Designing a minibinder against a Brassica carinata disease resistance protein

A proline on a surface loop of the target presents its ring to the binder, with backbone groups around it open to hydrogen bonding. The target is a disease resistance protein from Brassica carinata, possibly just one domain of it, and the binder is a helical protein of 71 residues. The structures and effects described here all come from a structural model and have not been verified by experiment.

Target sequence: MDMSYSLNLKEVPNLSNATNLETLILNACESLVEIPTWFQNLSRLKNLKMVGCKKLEVLPININLKSLCHLDLSHCTQLKTFPEISTSIEYLDLEYTGVEEVPSSIRSWPNLAKLSMPGYKSLRMFPDVLDSME

Starting binder: NRKEKRIMKILEDFVEDVKKAIKKAKSKEEKYEIFANAGDTIFSIKRNQSIKVRLYGNDLMYDLYLFLKSQ

Predicted structure:
């Protein structure tokens, strides 16, 4: 489901009945302020893309998106809180956000393969350096 | 098991070598690059392992992150 460029959308309509939804794209939803707690009812959601949600600042607590693999929150410039909404994440993109600290909870994310963070350089977790480590 | 212990030992030894390299680096930019490359290596080693090894790799990665922040 792609709802990109919904510039006046302040709330995501409740999609809890979309139980087969695997991909939700909300790119450039520039009036969207929060990720609501009912997102955890999207039990098959694998990909959540919210690139450029410039007013996004509220993340739910005590939820777990159980199937989530790819979370892209890049260019969410008002986001200052690390997204602790899923322990199944493989790819997390936080470039061009205000998120500066990595919480200890990521130790419990067994599938985490890539974390991109704002800063001087992205934190990279891909294997291109193995052959140079002699 | 024996395989898991060997892989966890490899990860431990690698992280200690990375800490030494970070400490020797003369700029903040170089320290961050060493850390980022180390992260790629740790996740490459752990990605096809048991959940115990993967979580141990995350523990070591977080320890390395805290070490970087202390520099």
């Amino acid at each position: 489901m792609d709802m990109s460029y919904s510039l006046n959308l302040k709330e995501v309509p409740n999609l809890s009945n979309a139980t087969n939804l695997e991909t939700l794209i909300l790119n450039a939803c520039e009036s969207l302020v929060e990720i609501p707690t009912w997102f955890q009812n999207l039990s098959r959601l694998k990909n959540l893309k919210m690139v450029g949600c410039k007013k996004l600042e509220v993340l739910p607590i005590n939820i777990n998106l159980k199937s989530l693999c790819h979370l892209d929150l890049s260019h969410c410039t008002q986001l200052k809180t690390f997204p602790e909404i899923s322990t199944s994440i493989e790819y997390l993109d936080l470039e061009y956000t205000g998120v500066e600290e990595v919480p200890s909870s990521i130790r419990s994310w067994p599938n985490l393969a890539k974390l991109s963070m704002p800063g001087y350089k992205s934190l990279r977790m891909f294997p291109d350096v193995l052959d140079s480590m002699e | 098991n024996r395989k898991e212990k060997r892989i966890m030992k490899i990860l431990e030894d690698f992280v200690e070598d990375v800490k030494k390299a970070i400490k020797k680096a003369k700029s903040k930019e170089e320290k961050y690059e060493i850390f980022a490359n180390a992260g790629d290596t740790i996740f490459s080693i752990k990605r096809n392992q048991s959940i115990k090894v993967r979580l141990y790799g995350n523990d070591l990665m977080y320890d390395l992150y805290l070490f970087l922040k202390s520099q």

That proline is P110, and the binder's I51, R54 and L55 rest against it from helix 3. Further along that helix, D59 pairs with the target's R107 and Y62 lies across V102 to R107, while helix 2 touches L112, A113, L123 and R124. Throughout, residues numbered 90 or above are the target's, and lower numbers are the binder's. Each mutant is made from the current lead, initially the starting design, and compared with it.

The first mutant combines E29K, S44D and Y65R, and its predicted binding is weaker. Y65 on helix 3 had leaned on V102 and hydrogen bonded to its backbone, whereas E29 and S44 on helix 2 made little or no contact. The mutant has no reliable pose. Losing the tyrosine is a plausible cause, but all three mutations also alter charge.

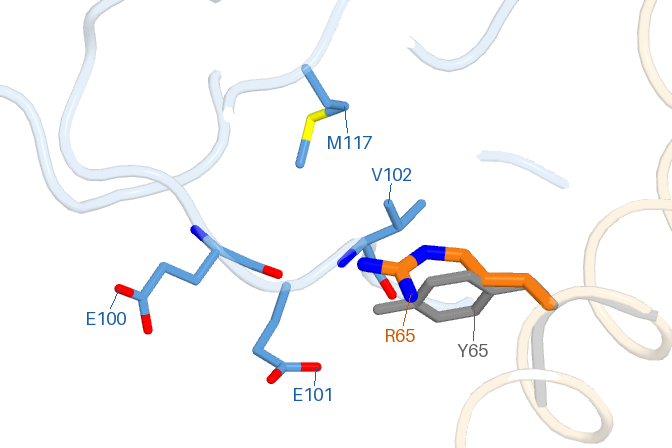
Y65R overlaid on the earlier design's pose near E100, E101 and V102, with the old side chain gray, the new one orange and target residues blue. Each close-up shows one of several predicted models, with close polar atoms joined by dashes; the text counts only contacts that most of the models share.

D40E, on helix 2, leaves computed binding about level. The aspartate lay against R124; the longer glutamate finds no lasting partner and the binder shifts, so that contact seems to count for little. The starting design stays the lead.

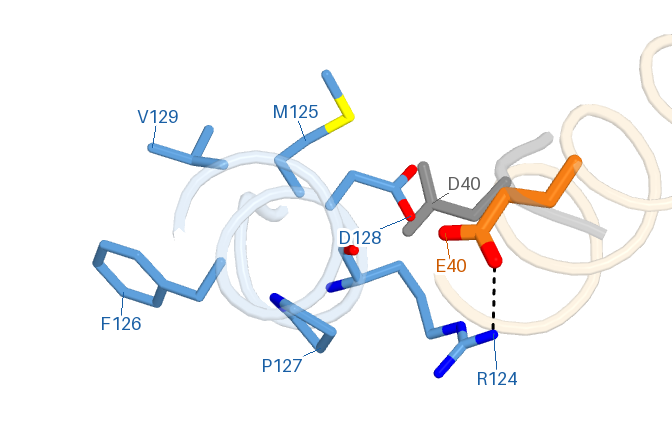
D40E beside the target stretch from R124 to V129.

Y62Q is predicted to weaken binding. The tyrosine covered V102, P103, S104, I106 and R107 and hydrogen bonded to the V102 backbone. Glutamine can still form hydrogen bonds but has no broad, flat face, which may be why the model cannot place this mutant with confidence.

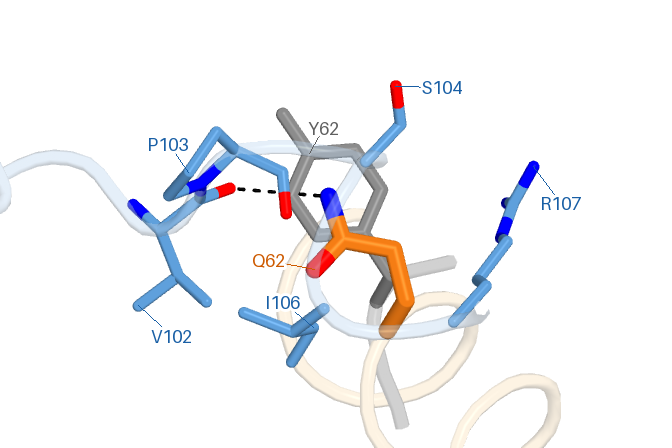
Y62Q with the target's V102, P103, S104, I106 and R107.

With E33D and T41I together, predicted binding is stronger. Neither helix 2 position had a steady contact before. Now D33 meets K121 and hydrogen bonds to its backbone, and I41, with carbon in place of threonine's hydroxyl, sits on the nonpolar F126 and V129. The pose shifts, bringing helix 1 onto the target, I10 against M133 and F14 against F126 and V129, while Y62 lets go of V102. The added hydrophobic contact probably helps, though the two mutations cannot be separated. This mutant becomes the current lead.

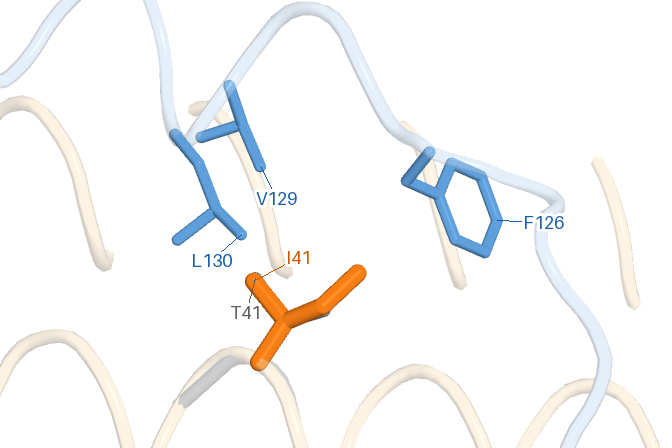
T41I near F126, V129 and L130, with the old binder overlaid on the new pose.

For R54F with L68A, the predicted effect is strongly negative, and no dependable pose remains. R54 both lay against P110 and hydrogen bonded to its backbone, and a phenylalanine side chain cannot supply that bond. L68 only grazed Y120, so the arginine is the likelier loss, although trimming the leucine could disturb the binder itself.

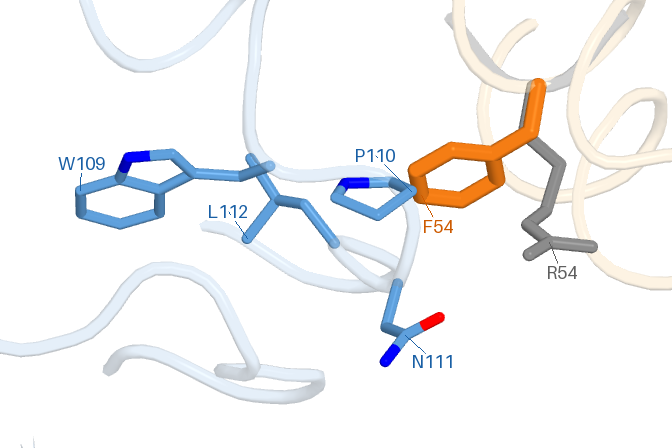
R54F overlaid on the earlier design's pose beside W109, P110, N111 and L112.

Computed binding drops sharply with K46A, R54K and Y62S. Alanine removes K46's hydrogen bond to the L112 backbone, lysine shortens the reach of position 54 toward P110, and serine leaves no ring to cover P103 to R107. The complex is too uncertain to interpret, and the blame cannot be divided.

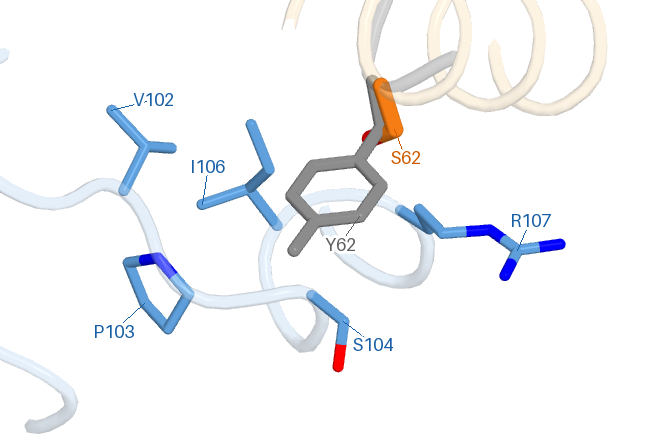
Y62S overlaid on the earlier design's pose, with V102, P103, S104, I106 and R107.

N37D, on helix 2, is predicted to strengthen binding. The asparagine touched L123 and R124 and hydrogen bonded to the L123 backbone. The aspartate instead bonds to S122 and the backbone of R124 and M125, and reaches F126. Its size is nearly the same, but a carboxylate accepts hydrogen bonds at both oxygens, which would suit a loop presenting backbone NH groups. D37 is carried forward.

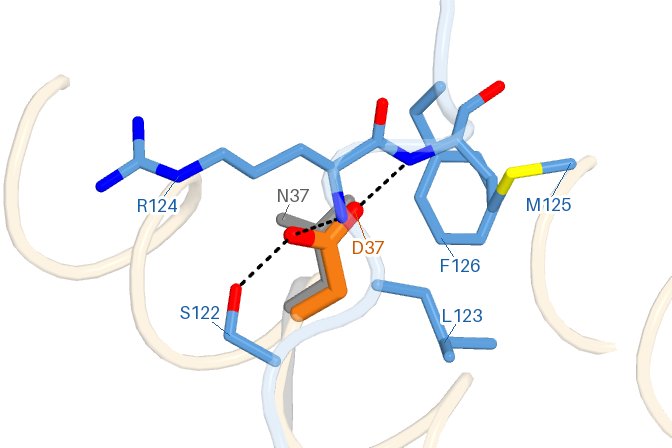
N37D against the target loop from S122 to F126.

Pairing Y32T with K46R on helix 2 lowers computed binding. T32 still touches Y120, and R46 keeps the lysine's hydrogen bonds to the backbone of P110 and L112. D37 loses touch with F126, but otherwise the contacts do little to explain the decline.

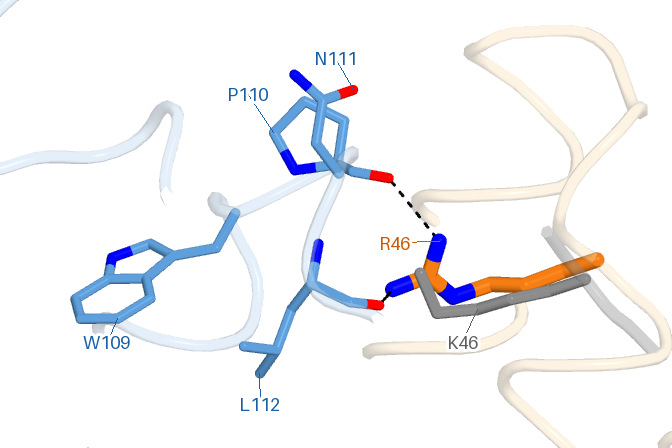
K46R beside the target's W109, P110, N111 and L112.

The predicted effect of F35I with M61W is positive. On helix 2, I35 keeps the phenylalanine's contact with Y120. On helix 3, M61 had no steady partner, while the large indole of W61 reaches V102, I106 and L115. Neighboring Y62 regains V102 and hydrogen bonds to the backbone there and at S104, though F43 leaves K114. Covering that nonpolar patch is the likely benefit, but the tryptophan is not tested alone. Both mutations join the current lead.

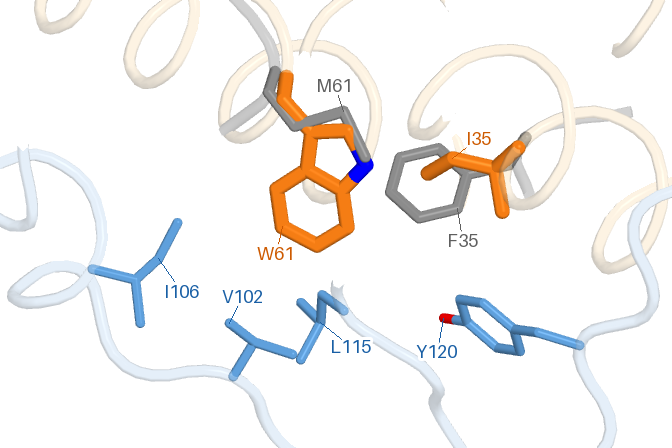
M61W and F35I with the target's V102, I106, L115 and Y120.

D37N with Y56K gives much weaker predicted binding. D37 had been bonding to S122 and the backbone from R124 to F126, and the asparagine merely touches L123. Position 56 on helix 3 has no steady contact as either residue. The disruption spreads, with D40 losing its hydrogen bond to S122, I51 leaving P110 and R54 losing its bond to that proline's backbone.

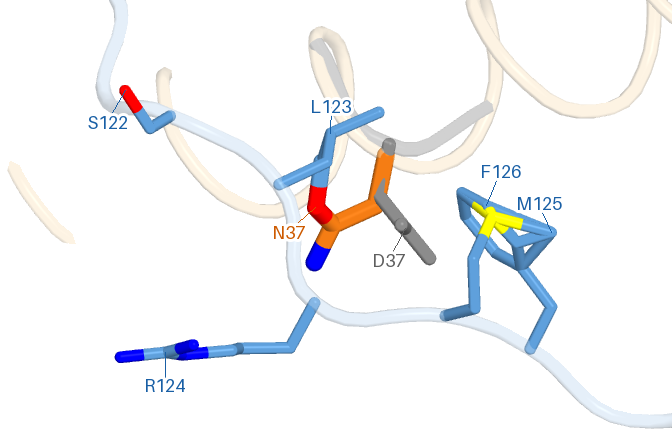
D37N with the target's S122, L123, R124, M125 and F126.

Computed binding falls steeply for D37K with Y62K, and the binder has no convincing placement. Lysine at 37 offers a hydrogen bond donor where the loop appears to want an acceptor, and at 62 it puts a flexible, charged chain where a ring covered V102 to R107. Either might be enough.

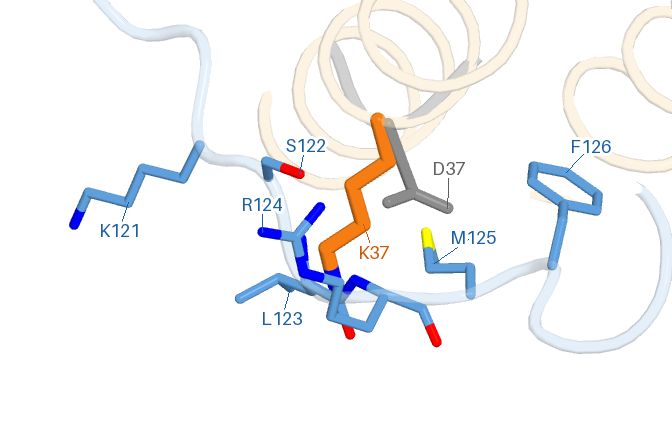
D37K overlaid on the earlier design's pose along K121 to F126.

Y32I, I35V and D37Y together are predicted to weaken binding greatly, again without a trustworthy pose. The first two shrink side chains that rested on Y120. The third puts a bulky, neutral ring where the small carboxylate was bonded to the S122 to F126 loop, and is the likeliest culprit.

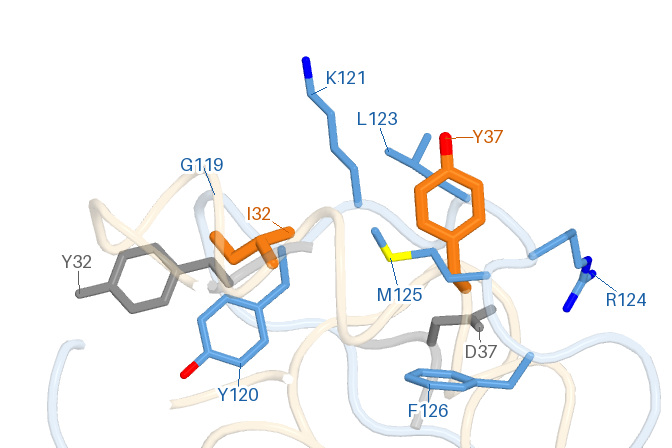
D37Y and Y32I overlaid on the earlier design's pose near Y120 and L123 to F126.

The combination of I7V and Y65R has a negative predicted effect. On helix 1, the shorter valine no longer holds M133. R65 still touches V102, but trades the tyrosine's hydrogen bonds to E101 and the V102 backbone for one to the E100 backbone. Elsewhere K28 pairs with E100, A21 meets F126 and E29 meets Y120, but I35 and A36 leave Y120 and D37 loses its bond to S122. The new contacts apparently do not make up for the old.

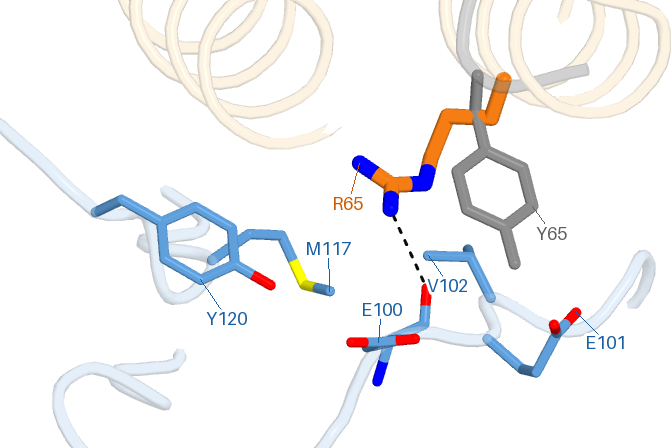
Y65R with the target's E100, E101, V102, M117 and Y120.

I45K, on helix 2, makes no real difference to predicted binding. The isoleucine rested on L130 and M133; the lysine keeps M133 and hydrogen bonds to its backbone. L11 gains M133 and R47 gains A113, while K46 loses its bond to the P110 backbone. These changes seem to cancel, and the current lead keeps I45.

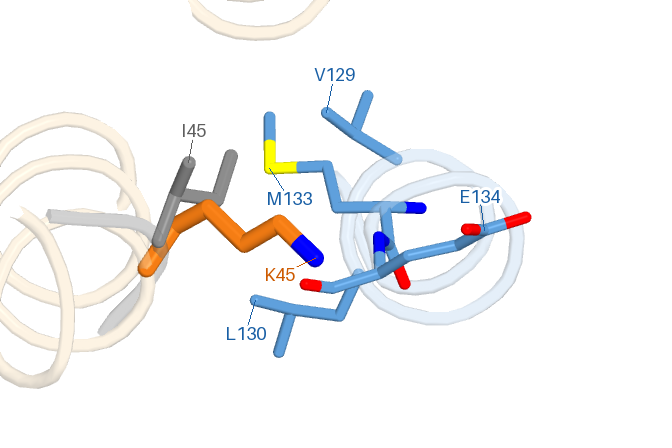
I45K near the target's V129, L130 and M133.

When D37N is made alone, computed binding goes down. The asparagine stays against the loop and bonds to the backbone of L123 and R124, but the bonds to S122, M125 and F126 are gone. This supports a preference for the carboxylate, and suggests that Y56K contributed to the larger fall when the two were paired.

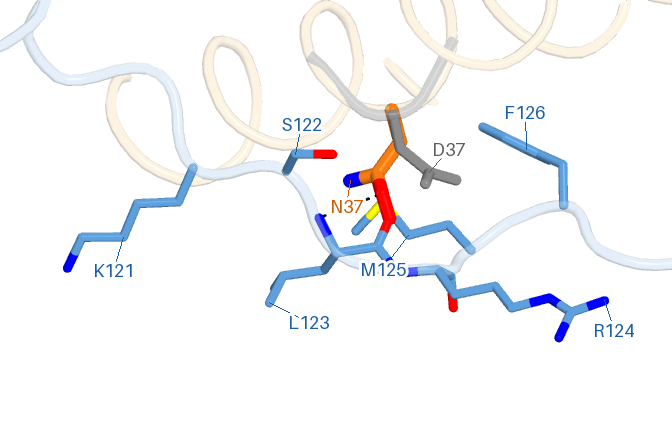
D37N beside the target loop from K121 to F126.

Computed binding goes up with D33E, I45K and I51L. E33 stays on L123 but gives up the hydrogen bond to the K121 backbone, and L51 takes over the isoleucine's contact with P110. This time K45 lies along L130 and forms a salt bridge with D131. R47 also pairs with E90, Y32 reaches G119 and A36 reaches S122, while I41 leaves V129 and K46 loses its bond to P110. The salt bridges may explain the gain, but I45K alone was neutral, so it seems to need its companions or to be incidental. This mutant is the new lead.

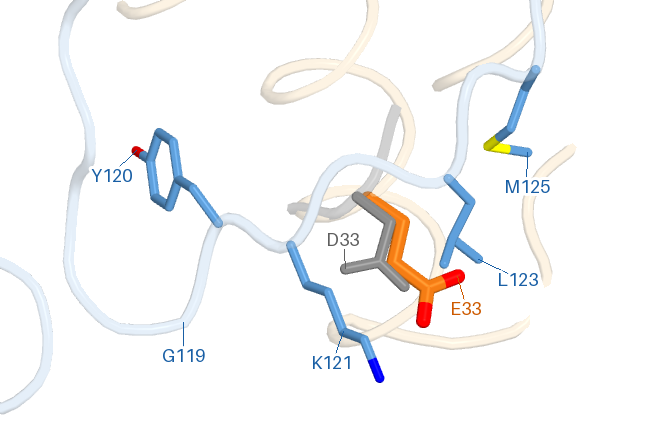
D33E with the target's Y120, K121, L123 and M125.

Predicted binding is weaker with A21G and L55M. Glycine removes the methyl group that touched F126 from helix 1, and may also loosen that helix. M55 keeps the leucine's contacts with S108 and P110, so the visible loss is at 21, though the more flexible methionine could have a cost too.

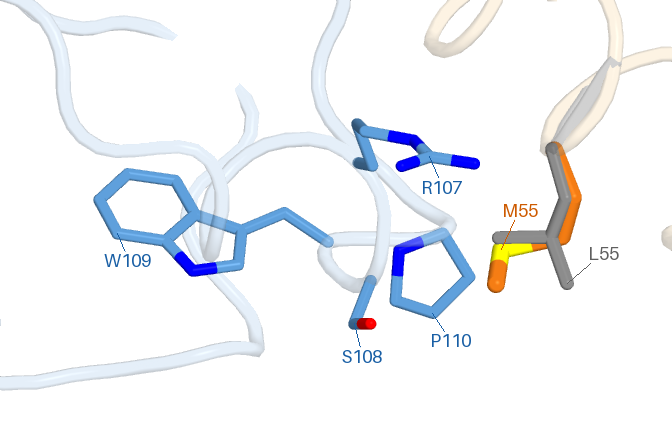
L55M beside the target's R107, S108, W109 and P110.

I35K, R47Q and W61H have a large negative predicted effect, leaving the pose unresolved. Lysine brings a charge to the contact with Y120. Glutamine lacks the charge with which R47 paired with E90, and is shorter than the arginine that also reached Y91 and A113. Histidine is smaller and more polar than the tryptophan on V102, I106 and L115. Any of these could contribute.

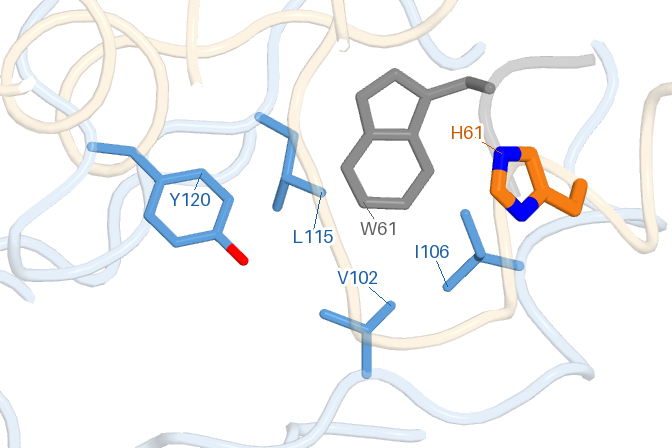
W61H overlaid on the earlier design's pose, with V102, I106, L115 and Y120.

Y32H with L55F is predicted to make binding much weaker, and the model settles on no clear complex. Histidine offers less surface to G119 and Y120 than tyrosine did, and a rigid phenyl ring may crowd S108 and P110 where leucine fitted. Their separate effects are unknown.

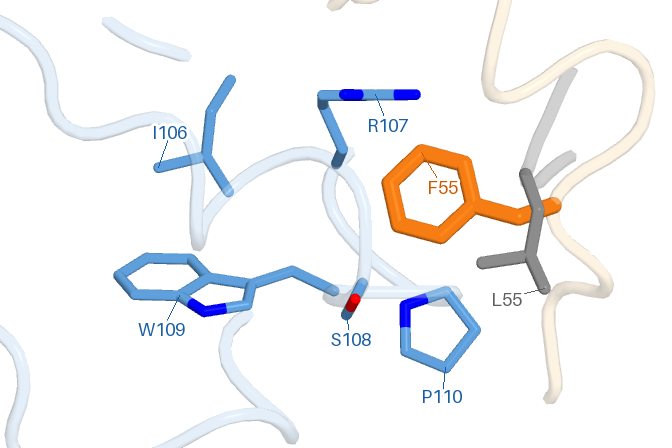
L55F overlaid on the earlier design's pose along I106 to P110.

The best design is therefore the lead that emerged from D33E, I45K and I51L. It differs from the start by F35I, N37D, T41I, I45K, I51L and M61W, position 33 having returned to glutamate. Its predicted binding is far stronger than the start's, and its interface is modelled with confidence.

Final binder: NRKEKRIMKILEDFVEDVKKAIKKAKSKEEKYEIIADAGDIIFSKKRNQSLKVRLYGNDLWYDLYLFLKSQ

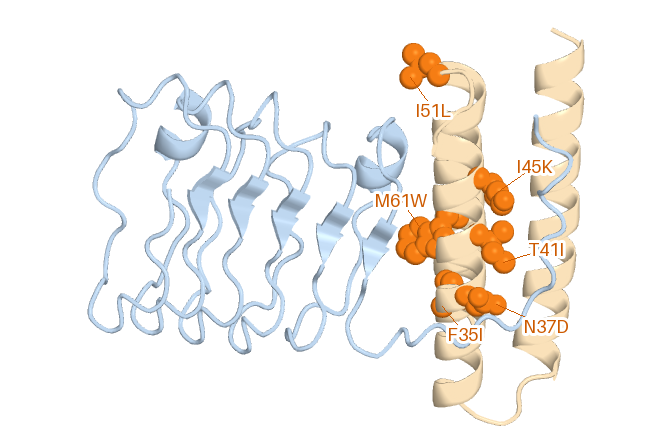
The final complex, with the target pale blue, the binder pale orange and the side chains that differ from the start as orange spheres.

The predictions favor, most clearly, an aspartate at 37 to accept hydrogen bonds from the target's S122 to F126 loop, and a tyrosine at 62 to cover V102 to R107. Both are supported by single mutations. With evidence only from combined mutations, they also favor tryptophan at 61 on V102, I106 and L115, isoleucine at 41 on F126 and L130, and nonpolar helix 1 residues such as I7 and A21 against M133 and F126. The same weaker evidence supports keeping leucines at 51 and 55 and arginine at 54 around P110, Y32 and I35 on Y120, and Y65 on V102. In the final model, salt bridges complete the interface, joining D40 to K114, K45 to D131, R47 to E90, D59 to R107 and K69 to E101, though their individual worth is unproven. The predictions argue against neutral or positive residues at 37, against replacing the ring at 62 with a polar chain, and more tentatively against shrinking the side chains on the nonpolar patches or putting aromatic bulk beside P110.